The surface covered by this antibody Fv lies on a DNA-binding protein from Bifidobacterium, possibly a single domain of it. Its helices and loops present a tyrosine flanked by aspartates, several arginines and scattered hydrophobic side chains. Every structure here, and every gain, loss or lack of effect, is a computed estimate rather than a measurement.

Target sequence: MGIQADELKDASRIPLKDRLAWTLPQAASLYGIDYDGLRQAVNQGDVDTFRPPSKRGTPSRRRIRREEMDRYIKTLEE

Starting Fv: VH: QVQLVQSGAEVKKPGSSVKVSCKASGYTFRLFKHHWVRQAPGQGLEWIGYIYLLYGTTEYNQNFKDKATITADESTNTAYMELSSLRSEDTAFYFCAREHFNALYWGQGTTVTVSS VL: DIQLTQSPSSLSASVGDRVTMSCKSSQSLLDSLDLLNSLAWYQQKPGKAPKLLIYWADSLESGVPSRFSGSGSGTDFTLTISSLQPEDIATYYCHQNLSPSTFGGGTKLEIK

Predicted starting complex, target first:
């Protein structure tokens, strides 16, 4: 599946696959997992996130570090 | 590429049951929710429920909890929906869909016709 | 359960027109954990499965023409077609996926 959503495309920066952190939608797409499953994992405390400093008047979206996604994916292996 | 291919059309008598299949490919089946949605001829879309193997859960629209049973077979990447005690008002198109981005990516649909 | 009310129920417009349609939710669809609205728009042509156009209220699905856009947050949402084309004849549904999932009643779009 290609990544074509505005949020999943960021032409102004490092290619998405080469970044060190992602929003939940970006991470889900890159790792081939369901967004709602990842959201549930974050909500349950199974996946650590952080929020970058926000713009004035706008809450920032959560990010997941690459290292954390790599750790989490291993927990899904059977 | 991601695909959902549903089983063929069914013609059934009132009081019988039907089991519709939805074979998935192009992704890791257990990691995504699989939904079922009904559309009676000329009508809107009605959510039936989903199965989510990652957490071992199913959820149903209250109106379907005594009508539909959703299961899945991970070894064949196939979701199933069984409708029991069929009545003429169960005549409809039945769609399976994979959830991603909180949205649905749809199979081609299966017609179930219930008539005497 | 979250009710979605679409308006108008039907709409007639000419090729090239800017078309808008509304979806109103009985409860906020904004997810505080990730700041995304669980609202999608689908196009359905007769005899076909619905096709995803917009997810998270304003994100355009891959392969969908850029004349389609979505806007809104919380309870009020809009689908816009900037310049109507003949192939856009369809019924459009909004959908929320905070459990249990529900659909709007649809807006039937015709070309006059």
């Amino acid at each position: 599946m290609g990544i074509q959503a505005d949020e999943l495309k960021d032409a102004s920066r490092i290619p998405l696959k080469d970044r060190l952190a992602w929003t939940l939608p970006q991470a889900a797409s890159l790792y081939g997992i369901d967004y709602d499953g990842l959201r549930q994992a974050v909500n349950q405390g199974d996946v650590d996130t952080f929020r970058p400093p926000s713009k004035r008047g706008t809450p920032s979206r959560r990010r997941i570090r690459r290292e954390e996604m790599d750790r989490y994916i291993k927990t899904l292996e059977e | 590429q991601v695909q959902l291919v549903q089983s063929g059309a069914e013609v059934k008598k009132p009081g019988s049951s039907v089991k519709v299949s939805c074979k998935a490919s192009g992704y890791t089946f257990r990691l995504f929710k699989h939904h079922w949605v009904r559309q009676a001829p000329g009508q809107g879309l009605e959510w039936i429920g989903y199965i989510y193997l990652l957490y071992g859960t199913t959820e149903y629209n209250q109106n379907f909890k005594d009508k539909a049973t959703i299961t899945a077979d991970e070894s064949t990447n196939t979701a199933y929906m069984e409708l029991s005690s069929l009545r003429s008002e169960d005549t409809a198109f039945y769609f399976c869909a994979r959830e991603h981005f909180n949205a649905l990516y749809w199979g081609q649909g299966t017609t179930v016709t219930v008539s005497s | 359960d979250i009710q979605l009310t679409q308006s108008p129920s039907s709409l007639s417009a000419s090729v090239g027109d800017r078309v808008t349609m509304s979806c109103k939710s009985s409860q906020s669809l904004l997810d505080s954990l990730d700041l995304l609205n669980s609202l999608a728009w689908y196009q359905q042509k007769p005899g076909k499965a619905p096709k995803l156009l917009i997810y998270w209220a304003d994100s355009l699905e891959s392969g969908v023409p850029s004349r389609f856009s979505g806007s809104g947050s919380g309870t009020d949402f809009t689908l816009t077609i900037s310049s109507l084309q003949p192939e856009d004849i369809a019924t459009y549904y909004c959908h929320q996926n905070l459990s249990p999932s529900t659909f709007g009643g649809g807006t039937k779009l015709e070309i006059k």

HC and LC mark residues of the antibody's heavy and light chains, and unprefixed residues belong to the target. Numbering is sequential along each chain. Each mutant is built on and compared with the reference, the best design so far.

## Mutant 1: LC L35W

LC L35, in CDR-L1, only grazes R51 and P59. Replacing it with tryptophan is predicted to be helpful, and this mutant becomes the reference. The indole lies against R51, P59, S60 and R61, probably covering loop surface that leucine is too small to reach.

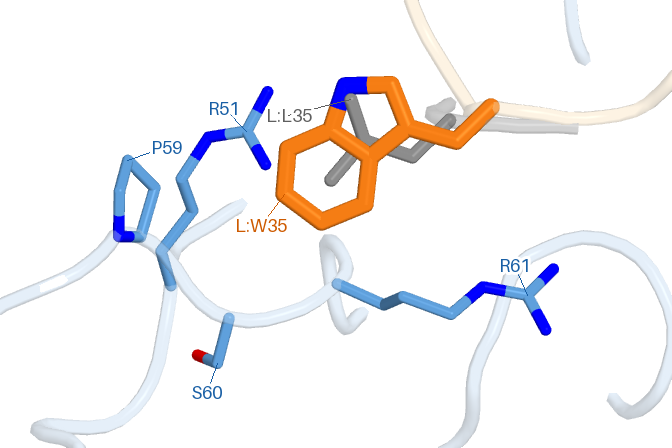
LC L35W beside target R51, P59, S60 and R61, with the old side chain gray, the new one orange and target residues blue. Here and below, any dashes link polar atoms that lie close in one sampled model; the description keeps to bonds found in a majority of the models.

## Mutant 2: HC N102G

HC N102, in CDR-H3, rests against Y35. Glycine here is predicted to be harmful, so asparagine stays. Glycine makes no lasting contact with the target, and its flexibility may also loosen the loop.

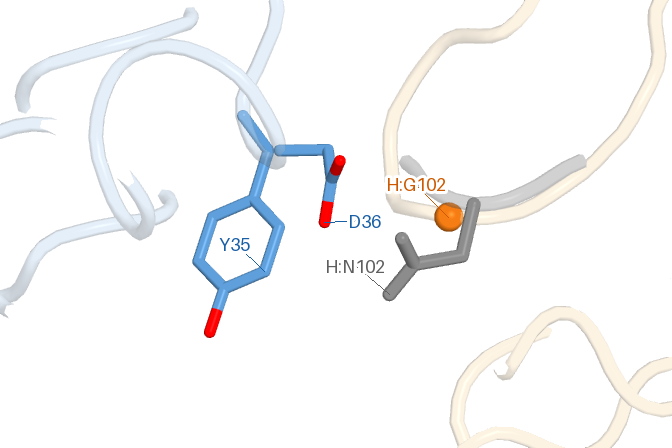
HC N102G with target Y35 and D36.

## Mutant 3: LC L33R

LC L33, in CDR-L1, nestles among R39, V42, N43 and R62, and its backbone hydrogen-bonds to R62. Arginine is predicted to be harmful and is dropped. The mutant cannot be placed reliably on the target, but a positive charge near R39 and R62 is a plausible liability.

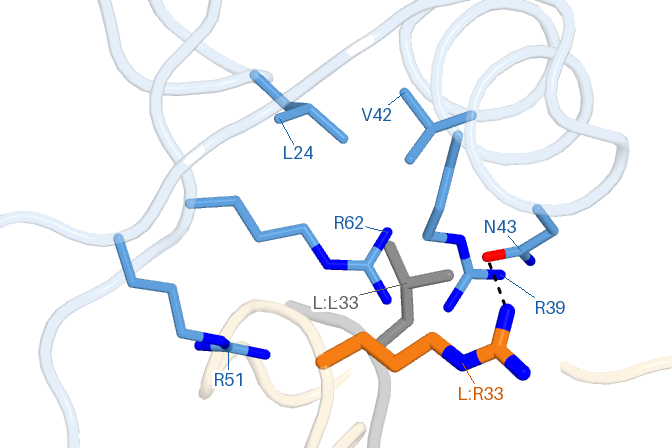
LC L33R with target R39, V42, N43 and R62.

## Mutant 4: HC Y55D + LC D34F

HC Y55, in CDR-H2, touches Q40 and hydrogen-bonds to the G37 backbone. LC D34, in CDR-L1, contacts L24, hydrogen-bonds to Y35 and forms a salt bridge with R61. Together, the replacements are predicted to be very harmful, and neither is kept. No dependable binding geometry emerges. Phenylalanine cannot reproduce the aspartate's polar bonds, though either replacement could be responsible.

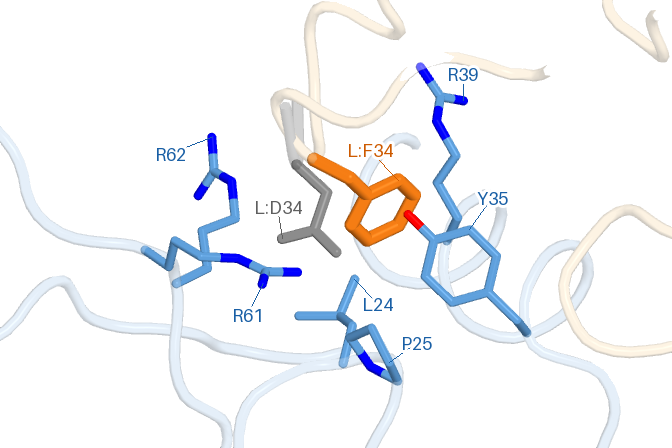
LC D34F, overlaid on the reference pose, with target L24, Y35 and R61.

## Mutant 5: HC F32L

HC F32, in CDR-H1, lies across G32, I33 and D34. The move to leucine is predicted to be very harmful, leaving the reference unchanged. The resulting pose is uncertain, but a flat ring may cover the exposed backbone around G32 better than a branched side chain can.

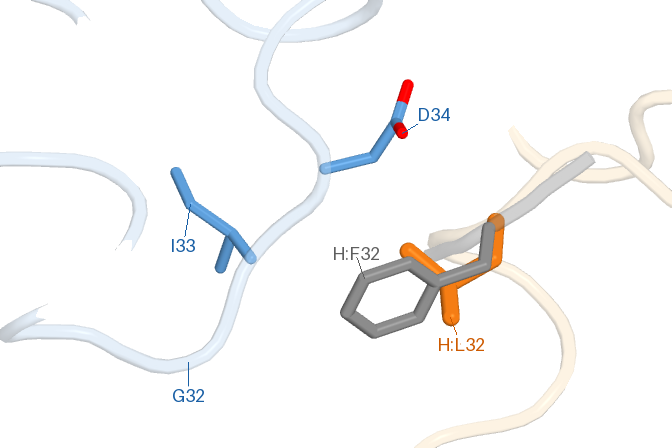
HC F32L with target G32, I33 and D34.

## Mutant 6: HC Y55F

This replacement removes the hydroxyl from HC Y55, which bonds to the G37 backbone and leans on Q40. It is predicted to be harmless but brings no gain, so the reference stands. Phenylalanine still touches G37 and Q40, suggesting that the hydrogen bond adds little.

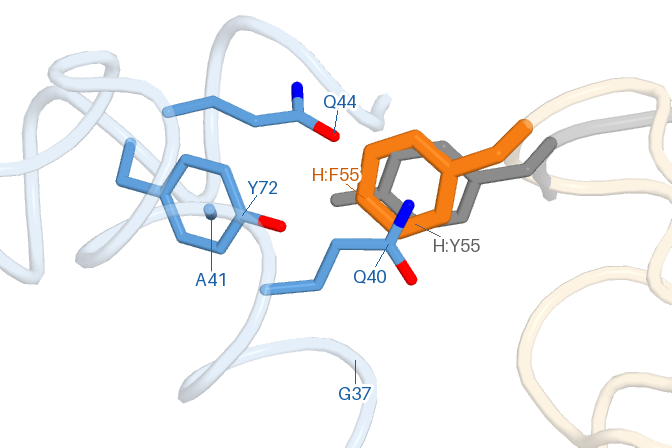
HC Y55F with target G37 and Q40.

## Mutant 7: HC L31F + LC D34P

HC L31, in CDR-H1, touches L76, while LC D34 engages L24, Y35 and R61. This pair is predicted to be very harmful and is discarded. Its contacts cannot be read with confidence. Both mutants lacking LC D34 fare badly, which hints that the aspartate matters, although proline could also distort the loop or phenylalanine crowd L76.

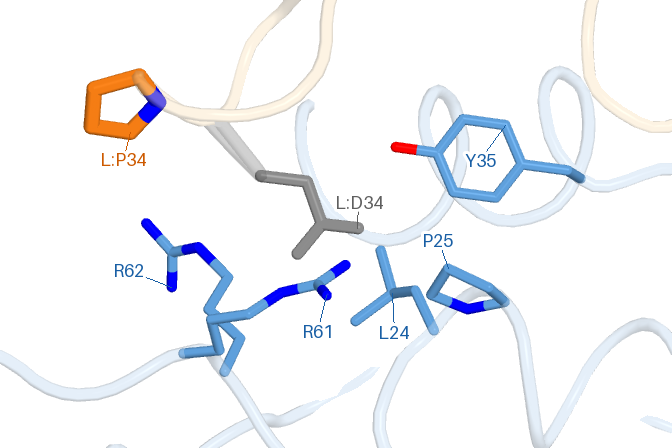
LC D34P, overlaid on the reference pose, with target L24, Y35 and R61.

## Mutant 8: HC Y55R + HC E99S

HC Y55 meets G37 and Q40, and HC E99, in CDR-H3, sits near the similarly charged D34 and D36. The combination is predicted to be very helpful and becomes the reference.

HC R55 hydrogen-bonds to Q44 and forms a salt bridge with D46, while HC S99 just brushes D34 and D36. The backbones of HC L31 and HC K33 gain hydrogen bonds to D34, although HC Y52 loses its bond to G37 and LC L36 leaves Y35. Removing charge repulsion may let CDR-H1 settle closer while arginine adds an anchor, but their shares of the gain cannot be separated.

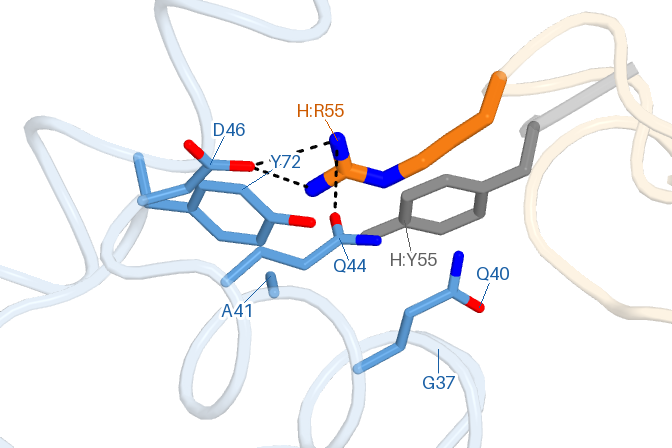
HC Y55R with target G37, Q40, Q44 and D46.

## Mutant 9: HC F32L + LC S59E

HC F32 still covers G32, I33 and D34, whereas LC S59, in CDR-L2, has no stable target contact. Replacing both is predicted to be very harmful, and the reference holds. Leucine loses G32, and the glutamate finds no partner. Neighboring HC K33 shifts toward a salt bridge with D34, giving up hydrogen bonds to D34 and Q40. Given mutant 5, the missing ring is the likelier cause.

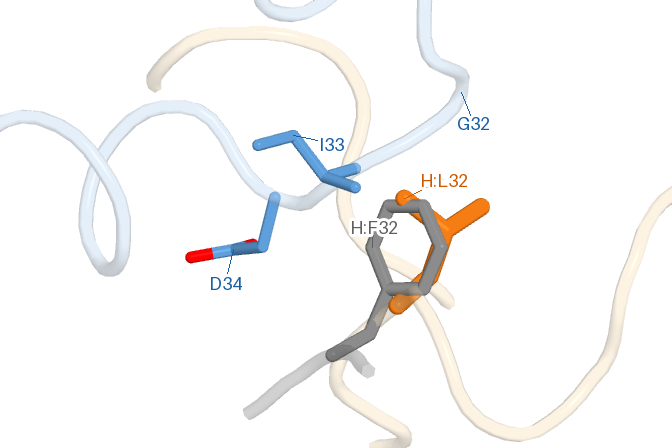
HC F32L beside target G32, I33 and D34.

## Mutant 10: HC L54A + LC D31G

HC L54, in CDR-H2, touches L76, and LC D31, in CDR-L1, forms a salt bridge with R39. Trimming both is predicted to be harmless, with no advantage to carry forward. Alanine still reaches L76, but glycine loses R39. Either that salt bridge is dispensable, or new contacts, such as HC R30 with E78 and HC L31 with L76, offset its loss.

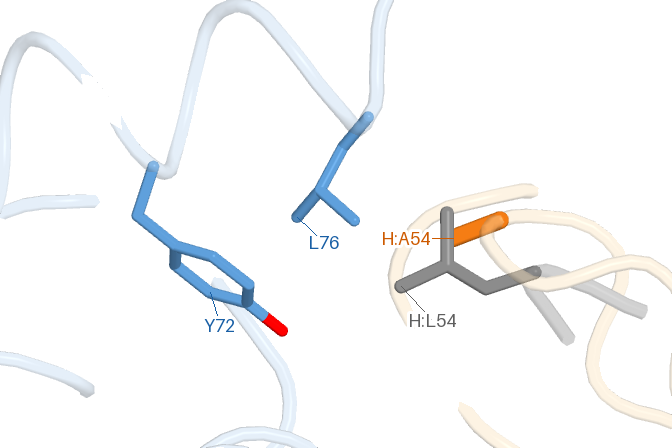
HC L54A with target Y72 and L76.

## Mutant 11: LC D31G + LC L36M

Within CDR-L1, LC D31 pairs with R39 and LC L36 rests on P25. These replacements are predicted to be very harmful and are rejected. Glycine again loses R39, and methionine only skims P25, Y35 and R61. Comparison with mutant 10 points toward a poorer fit for the flexible methionine, although two changes in one loop may compound each other.

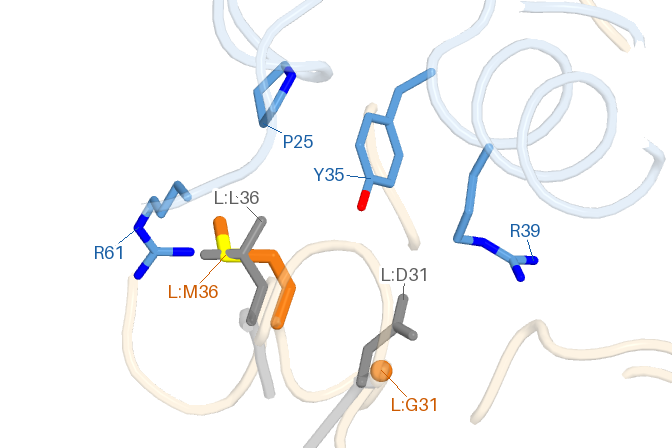
LC D31G + LC L36M with target P25, Y35, R39 and R61.

## Mutant 12: LC L33F + LC S59I

LC L33 contacts R39, V42, N43 and R62, with its backbone bonded to R51 and R62. LC S59 has no regular partner. The mutant is predicted to be harmful and is set aside. Phenylalanine reaches L24 but loses N43 and those backbone bonds, while isoleucine stays unengaged. The bulkier ring may push CDR-L1 out of position, though its effect is not isolated.

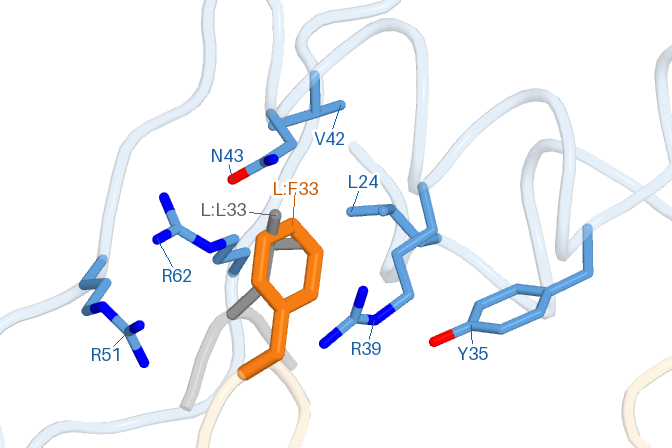
LC L33F with target L24, R39, V42, N43, R51 and R62.

## Mutant 13: HC Y52T

HC Y52, in CDR-H2, sits against G37. Threonine is predicted to be harmful, so tyrosine remains. The shorter side chain loses touch with the target, and the backbone bond between HC L31 and D34 disappears. The ring probably both covers the glycine and supports neighboring CDR-H1.

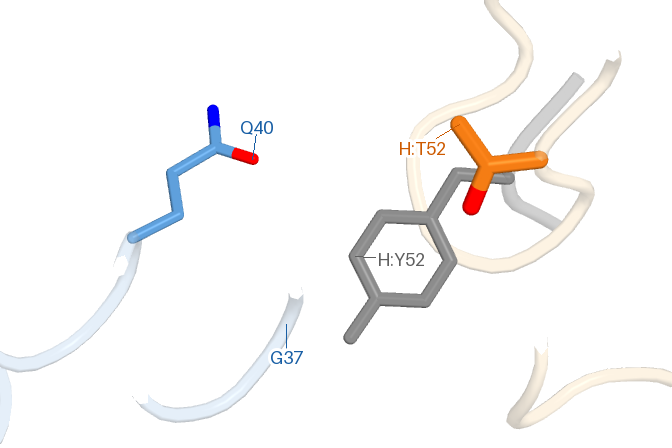
HC Y52T with target G37 and Q40.

## Mutant 14: HC K33I + HC L54A

HC K33, in CDR-H1, forms a salt bridge with D36, hydrogen-bonds to Q40 and bonds through its backbone to D34. HC L54 touches L76. The double replacement is predicted to be helpful, making this the new reference.

Isoleucine gives up the salt bridge and the Q40 bond, yet keeps the backbone bond and still lies against D36. Alanine retains L76. HC Y50 now hydrogen-bonds to Q40, HC R55 touches A41 and HC L31 reaches L76. Shorter side chains may let both loops seat more closely, but neither replacement is tested alone.

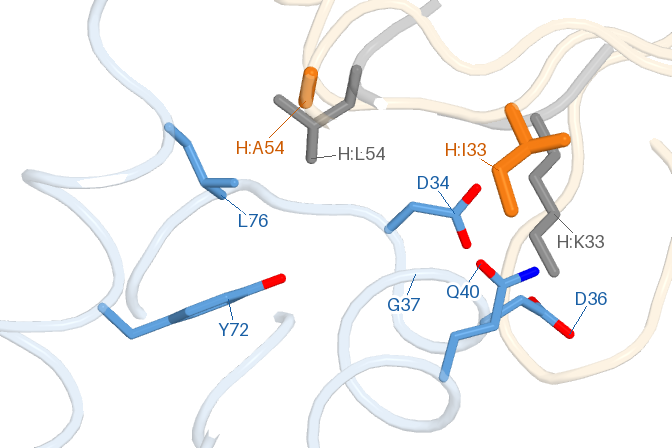
HC K33I + HC L54A with target D34, D36, Q40 and L76.

## Mutant 15: HC F32L + HC S99Y

HC F32 spans G32, I33 and D34, and HC S99 now hydrogen-bonds to D34 and touches D36. Changing them together is predicted to be very harmful, so both are retained. The model offers no trustworthy arrangement of the complex. Loss of the phenylalanine ring could suffice, as in mutant 5, and tyrosine may also crowd the aspartates.

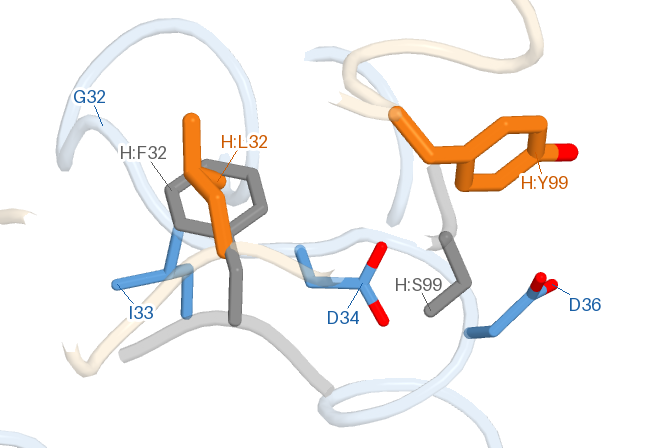
HC F32L + HC S99Y with target G32, I33, D34 and D36.

## The resulting design

Mutant 14 is the best design overall and is predicted to be far better than the starting Fv. It carries HC K33I + HC L54A + HC Y55R + HC E99S + LC L35W, and its interface is modelled with confidence.

Final Fv: VH: QVQLVQSGAEVKKPGSSVKVSCKASGYTFRLFIHHWVRQAPGQGLEWIGYIYLARGTTEYNQNFKDKATITADESTNTAYMELSSLRSEDTAFYFCARSHFNALYWGQGTTVTVSS VL: DIQLTQSPSSLSASVGDRVTMSCKSSQSLLDSLDWLNSLAWYQQKPGKAPKLLIYWADSLESGVPSRFSGSGSGTDFTLTISSLQPEDIATYYCHQNLSPSTFGGGTKLEIK

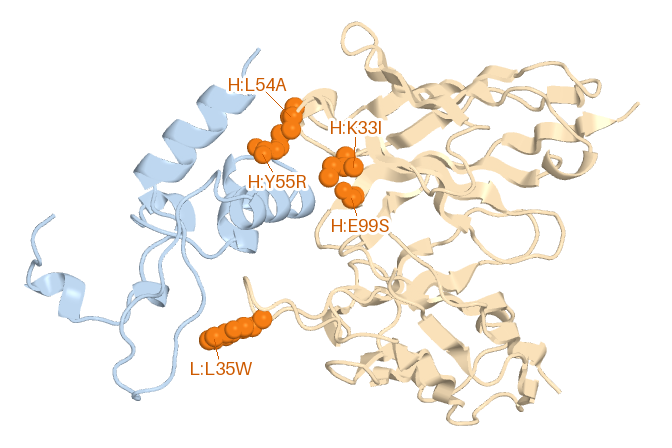
The final complex, with the target pale blue, the binder pale orange and side chains that differ from the start as orange spheres.

## What this target wants

The predictions favor a close fit around the target's stretch from G32 to G37. Aromatic rings at HC 32 and HC 52 cover the glycines, and CDR-H3 and LC W56 gather around Y35. D34 and D36 are held by hydrogen bonds, many from the CDR-H1 and CDR-H3 backbones, and do not appear to need a positive partner. The favored heavy chain combines a small, neutral residue at HC 99 with arginine at HC 55 reaching D46, and isoleucine at HC 33 with alanine at HC 54, each supported as a pair.

On the light chain, the predictions favor a broad aromatic at LC 35 against R51 and the P59 to R61 loop, and leucine at LC 33. Less directly, they support aspartate at LC 34 and leucine at LC 36. They argue against removing the rings at HC 32 or HC 52, against positive charge and probably extra bulk at LC 33, and, more tentatively, against an acidic or large side chain at HC 99.